An aspartate on a helix stands out at a site otherwise made of strands and loops, where its neighbours include two tyrosines, a histidine and a leucine. The site belongs to our target, an SH3 domain-containing protein from Streptomyces.

Target sequence: MVFGLSTLFLAVGLGAAPSAVADAEDAAVCTHPSWSNKDSGVDYVRAALEEAPIRTGPNSGCGVVGMARYTDKVYLHCYTYNSAGNTWSHVRAVSIYDGREISGWIWDSNLVDHGSTQLC

The binder is a nanobody, and it starts as: QLQLVESGGGLVQAGGSMRLSCAASGSISGYPMGWHRQAPGKQRELVAAIDDGGTFYDDSVKGRFTISRDNTKNTVYLQMNSLKVEDTAVYYCARYKPYTKLVDYWGQGTQVTVSS

The predicted pose of the binder on its target:
Amino acid sequence: MVFGLSTLFLAVGLGAAPSAVADAEDAAVCTHPSWSNKDSGVDYVRAALEEAPIRTGPNSGCGVVGMARYTDKVYLHCYTYNSAGNTWSHVRAVSIYDGREISGWIWDSNLVDHGSTQLC
Amino acid sequence: QLQLVESGGGLVQAGGSMRLSCAASGSISGYPMGWHRQAPGKQRELVAAIDDGGTFYDDSVKGRFTISRDNTKNTVYLQMNSLKVEDTAVYYCARYKPYTKLVDYWGQGTQVTVSS
Repeated sequence: MVFGLSTLFLAVGLGAAPSAVADAEDAAVCTHPSWSNKDSGVDYVRAALEEAPIRTGPNSGCGVVGMARYTDKVYLHCYTYNSAGNTWSHVRAVSIYDGREISGWIWDSNLVDHGSTQLC
Repeated sequence: QLQLVESGGGLVQAGGSMRLSCAASGSISGYPMGWHRQAPGKQRELVAAIDDGGTFYDDSVKGRFTISRDNTKNTVYLQMNSLKVEDTAVYYCARYKPYTKLVDYWGQGTQVTVSS
């Protein structure tokens, strides 16, 4: 059974249920400043976590782009604050296993060196 | 132990302007600084922050508020223009640790009230 393609609106992660809501609130929370590559640093996810989510925006409610493992090199770009006052870094995580790259936002507290020191 | 003392708050009419000051008892050079606010019944939220490389503004104040610092006076400022009733809050100055970016010291707060 095929649902209309129009139900695949631009809302991220929508299901077929009528208001299976990743609602507009999640989209608004994940709005963030432009990022730029201001930081030449490299960081790592804390080994005790094994992995941490890289997200579409600087909030724990934002969609997950992928997981950075503690063995991945986390190339730093810049950081921002969210409304709660936590800092998140925009990064590029590179897998040592296959070179796969994941870019997005990671909570600085999940990183060994607490992420970027350059504001976006 | 560092102390941060906010001043400049008070009552202002919507559309008006106000400047807050945060005087530190010691050096702020090399430390990120910020302004947070807490409205009645709400959680404290970050409004603006400044470090040596740039500034951050919450979307609700961007274009209306300007953070600045004078390291020789150990003082941080928040210029607030085009004030709205929803800007009513207690405003707190903060100094952050340079690497973890966690708050190191809080000020006592200053009340800003915007009347319609």

Residues are numbered sequentially along each chain, without an antibody numbering scheme. Every substitution is in the binder, and each trial is compared with the working design, the best one so far. All structures and outcomes here are computed predictions, untested by experiment.

Problem: Does Lys101Arg, in the CDR3 loop, render the binder less effective at binding the target?

Solution: Yes, it is predicted to be less effective. Arginine keeps the positive charge but spreads it over a larger group. Neither version settles into a reliable pose, so no contact explains the difference.

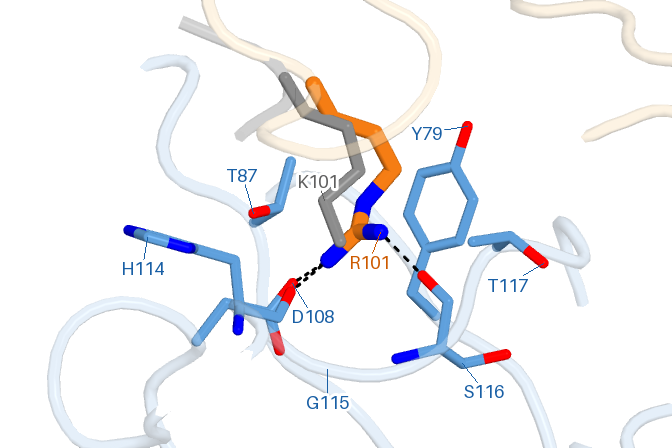
Lys101Arg, with the old side chain in gray, the new one in orange, and target residues including Tyr79, Asp108 and His114 in blue. Throughout, dashed lines are the polar contacts of just the one model drawn; the description keeps to bonds found in a majority of the models.

Problem: Classify Thr55Trp/Lys101Thr as affinity-enhancing, affinity-reducing or neutral.

Solution: Affinity-reducing, by prediction. CDR2 gains a bulky ring while CDR3 loses a charge. The pose remains uncertain, and the two effects cannot be separated.

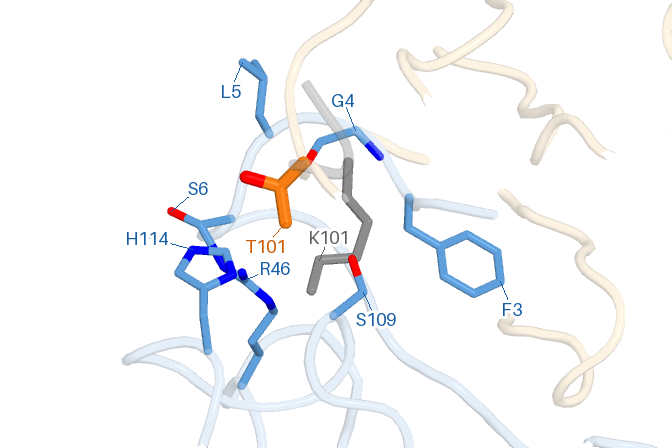
Lys101Thr with target Phe3, Arg46, Ser109 and His114, the old binder laid onto the new pose.

Problem: In the model, does Pro32Lys, in CDR1, tighten or loosen the complex?

Solution: It loosens the modelled complex. Removing proline may free a loop that benefits from restraint, but there are no trustworthy contacts to check this against.

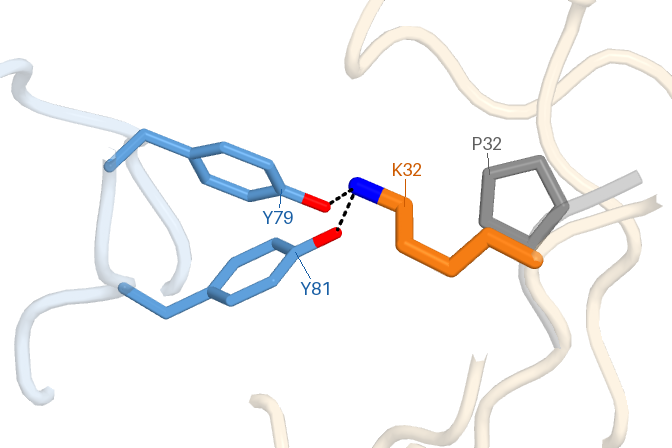
Pro32Lys with target Tyr79 and Tyr81.

Problem: The Lys101Trp variant and the working design bind about equally. True or false?

Solution: False; the variant is predicted to bind worse. A broad aromatic ring replaces a flexible, charged chain, and the binder's placement is still unresolved.

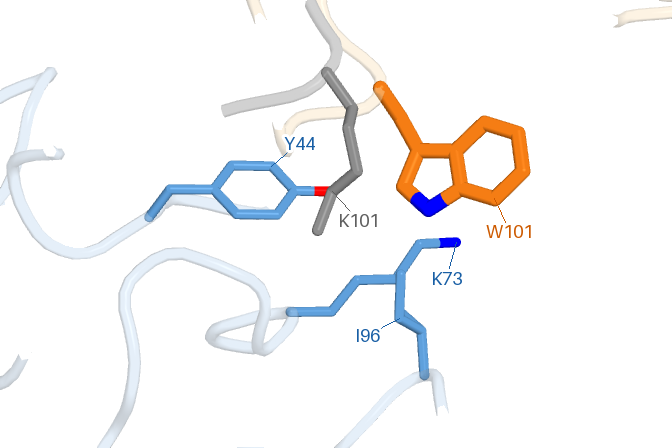
Lys101Trp with target Tyr44, Lys73 and Ile96, the old binder laid onto the new pose.

Problem: Does Thr100His, in CDR3, make the binder less effective?

Solution: Yes, binding is expected to weaken. A small hydroxyl-bearing side chain becomes an imidazole ring, but without a dependable pose the cause stays open.

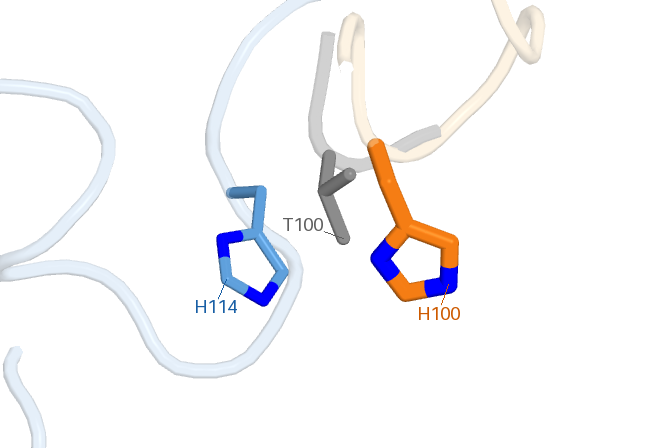
Thr100His with target His114.

Problem: Is Asp51Tyr, in CDR2, affinity-enhancing, affinity-reducing or neutral?

Solution: Affinity-reducing in the model. The substitution exchanges a short acid for a large, neutral ring. Neither complex is defined well enough to say whether size or charge matters.

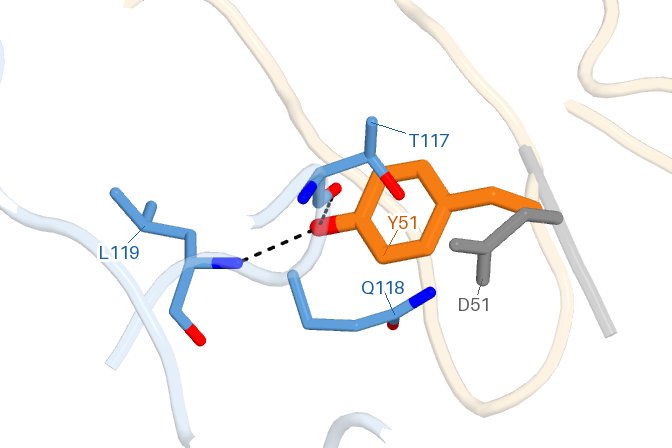
Asp51Tyr with target Thr117, Gln118 and Leu119, the old binder laid onto the new pose.

Problem: Does Gly53Ile, in CDR2, tighten or loosen the modelled complex?

Solution: It is predicted to loosen it, so the starting sequence remains the working design. A bulky, branched residue may be hard to fit in glycine's place, though no firm pose supports that inference.

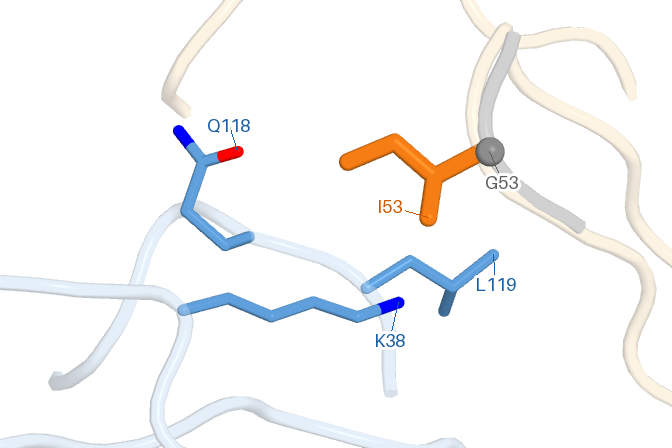
Gly53Ile with target Lys38, Gln118 and Leu119, the old binder laid onto the new pose.

Problem: Tyr99Ile, in CDR3, leaves binding about the same. True or false?

Solution: False; the variant is predicted to bind better and becomes the working design. The binder now takes a well-defined pose, in which Ile99 only grazes target Asp113, His114 and Thr117. Such light contact hardly explains the gain; perhaps removing the tyrosine ring lets the loop settle.

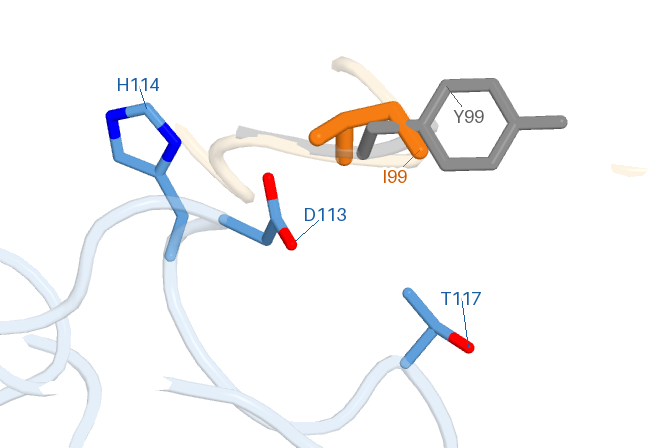
Tyr99Ile with target Asp113, His114 and Thr117.

Problem: Does Lys101Phe render the binder less effective?

Solution: Yes, far less effective, by prediction. In the working design, Lys101 rests against target Tyr79 and Thr87, forms a salt bridge with Asp108, and hydrogen-bonds to the backbone of His114 and Ser116. Phenylalanine offers a nonpolar surface but none of those polar bonds, and the pose becomes uncertain.

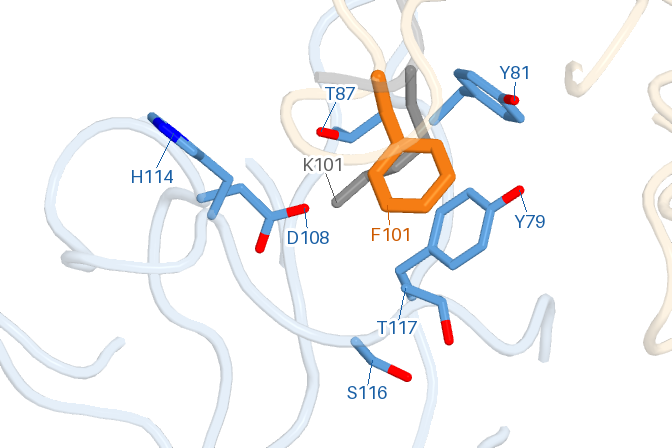
Lys101Phe with target Tyr79, Thr87, Asp108 and His114.

Problem: Classify Lys101Gln as affinity-enhancing, affinity-reducing or neutral.

Solution: Strongly affinity-reducing in the model, and the defined pose is lost. Glutamine can donate hydrogen bonds, but it is shorter than lysine and has no charge to pair with target Asp108. Polarity alone seems insufficient.

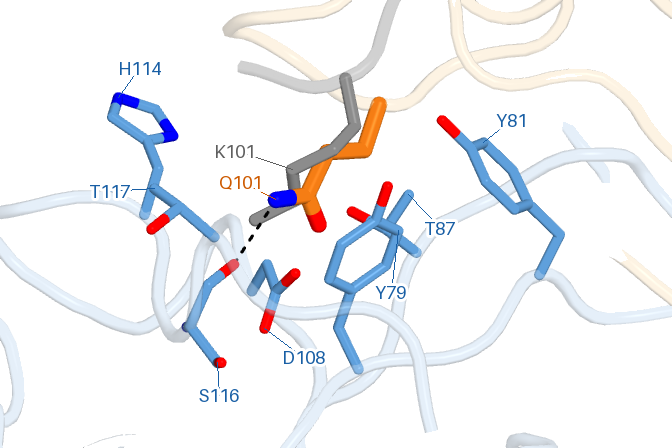
Lys101Gln with target Tyr79, Asp108, His114 and Ser116.

Problem: In the model, does Gly53Ser tighten or loosen the complex?

Solution: It greatly tightens the modelled complex and is carried forward. Ser53 keeps glycine's backbone hydrogen bond to target Lys38, and adds packing against Gln118 and a hydrogen bond to the backbone of Leu119. Binder Asp51 gives up its own bond to that backbone. Serine may help through these contacts, or by making the loop less flexible without isoleucine's bulk.

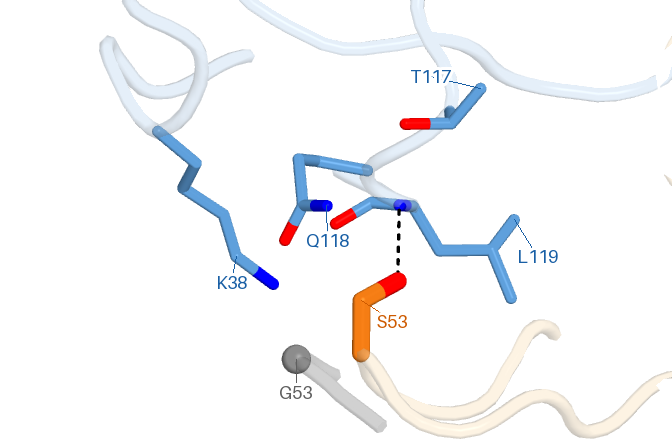
Gly53Ser with target Lys38, Thr117, Gln118 and Leu119.

Problem: The CDR2 variant Ala49Leu/Thr55Met and the working design bind about equally. True or false?

Solution: False; predicted binding is worse. Leu49 keeps alanine's contact with target Tyr81 and also reaches Leu119. Met55 brushes target Leu119, where threonine brushes both Leu119 and Cys120. Meanwhile binder Asp51 loses its hydrogen bond to target Tyr79. The added bulk may disturb that bond, but neither substitution can be blamed alone.

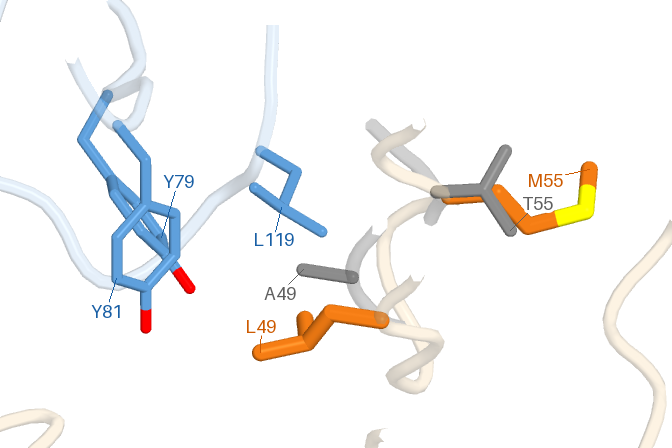
Ala49Leu/Thr55Met with target Tyr79, Tyr81 and Leu119.

Problem: Does Phe56Tyr/Tyr96Gln make the binder less effective?

Solution: No, it is predicted to be far more effective, and both substitutions join the working design. Position 56 in CDR2 and position 96 in CDR3 lie against target Tyr81 before and after, and Gln96 adds a hydrogen bond to it. An amide suits a tyrosine partner because it can donate or accept such a bond. That is a plausible source of the gain, although neither substitution is tested alone.

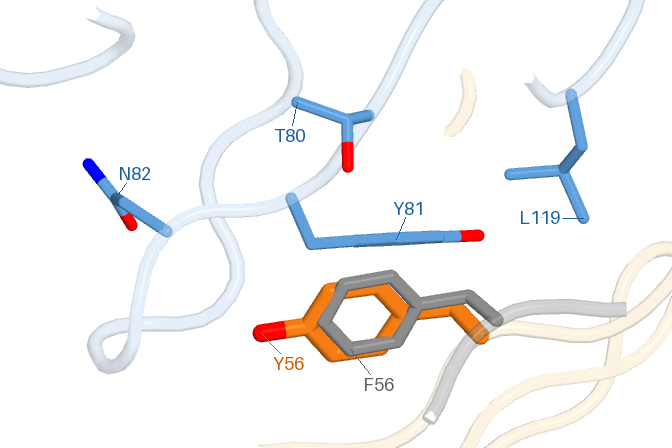
Phe56Tyr with target Thr80, Tyr81, Asn82 and Leu119.

Problem: Is Lys101Gly affinity-enhancing, affinity-reducing or neutral?

Solution: Sharply affinity-reducing, as computed. Glycine has no side chain to lie along target Tyr79 and Thr87 or to reach Asp108, and the binder can no longer be placed reliably.

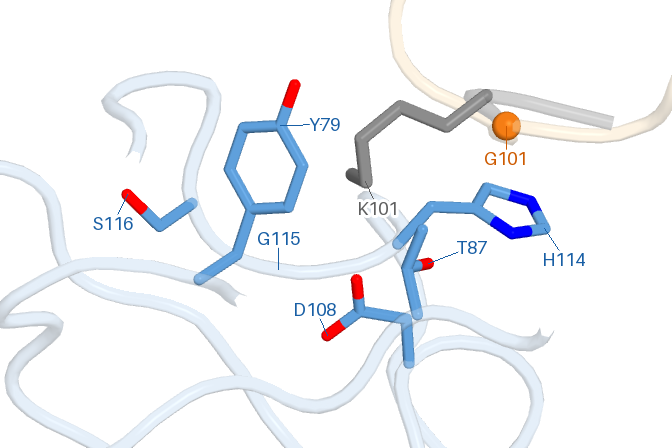
Lys101Gly with target Tyr79, Thr87 and Asp108, the variant laid onto the earlier design's pose.

Problem: Does Pro32Ile/Asp51Leu tighten or loosen the modelled complex?

Solution: It loosens the predicted complex. Pro32 skims target Tyr81, and Ile32 adds only a glancing contact with Tyr79. Leu51 still meets target Leu119 but cannot make aspartate's hydrogen bond to Tyr79. Binder Ser53 also loses its contacts with target Lys38, Gln118 and Leu119. The pair appears to unsettle CDR2, though each substitution's share is unknown.

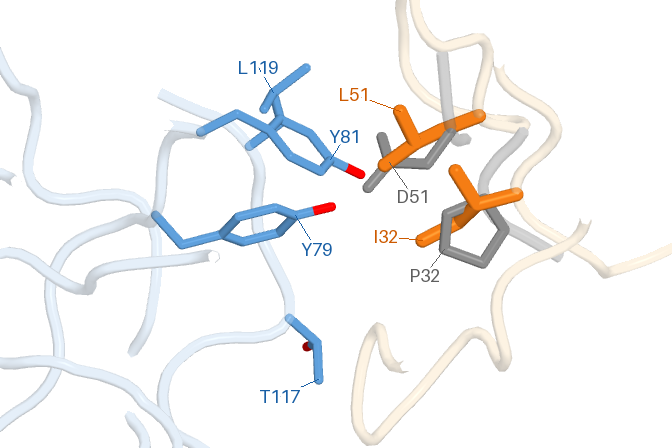
Pro32Ile/Asp51Leu with target Tyr79, Tyr81, Thr117 and Leu119.

Problem: The Ser53Asp/Tyr56Leu variant binds about as well as the working design. True or false?

Solution: False; it is expected to bind far worse, and it has no dependable pose. Aspartate brings a charge to where serine bonds with the backbone of target Leu119, while leucine removes an aromatic ring from beside target Tyr81. Either change, or both, could be responsible.

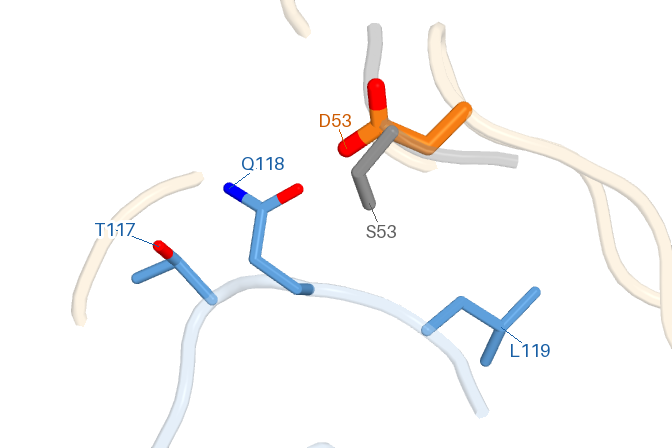
Ser53Asp with target Thr117, Gln118 and Leu119.

Problem: Does Ser53Pro render the binder less effective?

Solution: No; it is predicted to be about equally effective, and the working design keeps serine. Proline holds none of serine's contacts with target Lys38, Gln118 and Leu119, while binder Tyr56 gains packing against Leu119. That packing may compensate. Alternatively, a compact residue less flexible than glycine may matter more here than any particular bond.

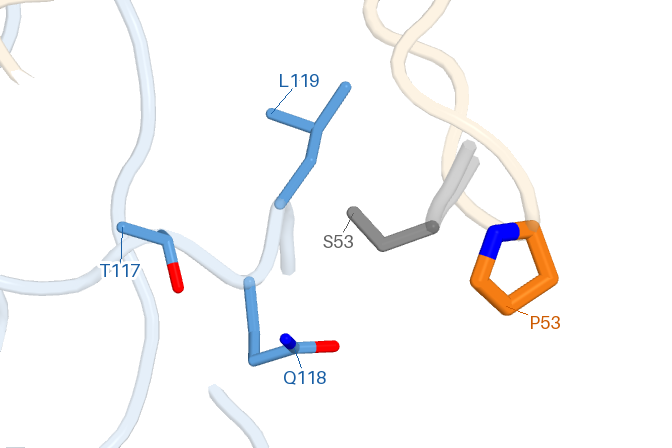
Ser53Pro with target Thr117, Gln118 and Leu119.

Problem: Classify Ile99Leu as affinity-enhancing, affinity-reducing or neutral.

Solution: Neutral in the model, so Ile99 stays. Both isomers lightly touch target Asp113 and His114, and leucine also grazes Thr117. With so little contact, the position of the branch probably matters little.

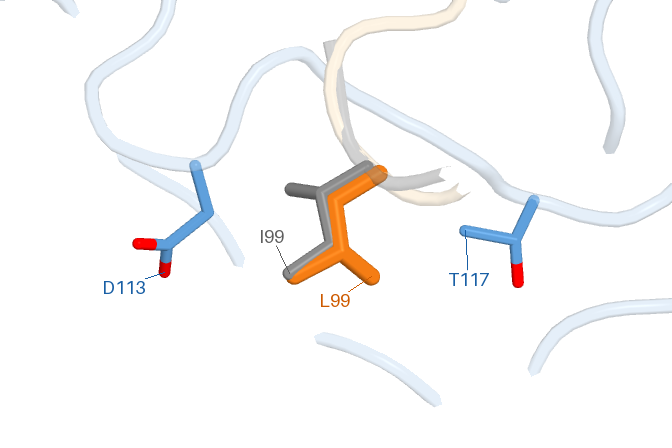
Ile99Leu with target Asp113 and Thr117.

Problem: In the model, does Lys101Tyr tighten or loosen the complex?

Solution: It greatly loosens the modelled complex and leaves the pose uncertain, so lysine stays. Tyrosine's neutral hydroxyl on a rigid ring is apparently no substitute for a charged amine that bonds with target Asp108 and the backbone of His114 and Ser116 at once.

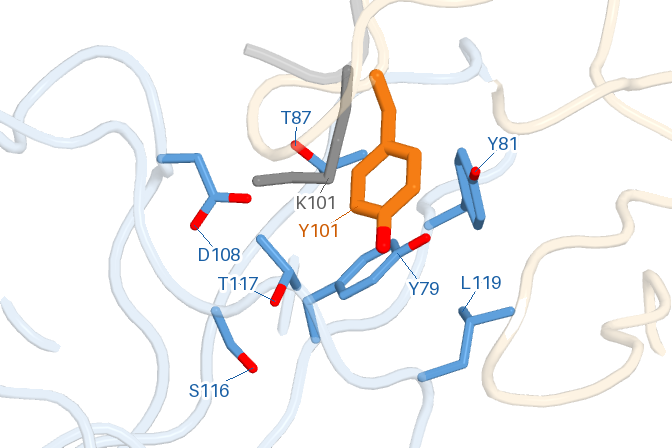
Lys101Tyr with target Tyr79, Thr87, Asp108 and Ser116, the variant laid onto the earlier design's pose.

The best design overall carries Gly53Ser/Phe56Tyr/Tyr96Gln/Tyr99Ile. It has a confidently modelled interface and is predicted to bind far better than the starting nanobody.

Final sequence: QLQLVESGGGLVQAGGSMRLSCAASGSISGYPMGWHRQAPGKQRELVAAIDDSGTYYDDSVKGRFTISRDNTKNTVYLQMNSLKVEDTAVYYCARQKPITKLVDYWGQGTQVTVSS

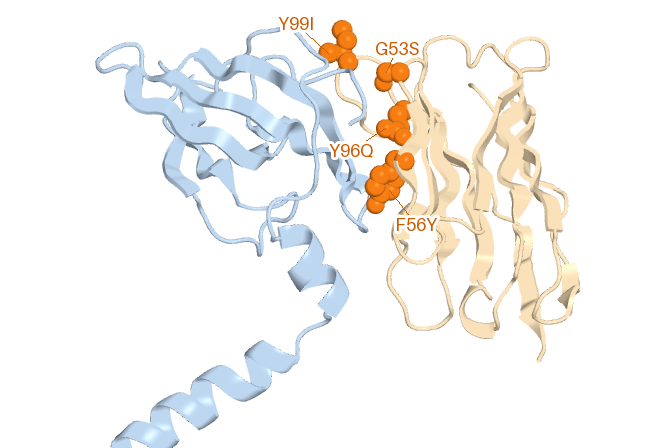
The whole final complex, with the target in pale blue, the binder in pale orange and the side chains that differ from the start as orange spheres.

Against this target, the predictions most clearly favor lysine at binder position 101. Its slender chain lies on target Tyr79 and Thr87, and its amine meets Asp108 and the backbone of His114 and Ser116. Aromatic residues, glutamine and glycine all fare worse. So does arginine, tried only in the starting design, which suggests that shape matters as well as charge.

They also favor surrounding target Tyr81 with binder Ala49, Tyr56, Gln96 and framework Leu46, combining packing with a hydrogen bond from the glutamine. Leu46 additionally contacts target Gly85 and pairs backbone to backbone with Ser83. In CDR2, the preferred residues are Asp51, which bonds to target Tyr79 and rests on Leu119, and a compact serine or proline at 53. In CDR3, Thr100 sits against target His114, while isoleucine and leucine serve about equally at 99.

The predictions argue against replacing binder Lys101, and against tyrosine at 99 or 51, histidine at 100, lysine at 32, and glycine or isoleucine at 53. They also disfavor the paired substitutions that add hydrophobic bulk to CDR2 while losing the hydrogen bond to target Tyr79.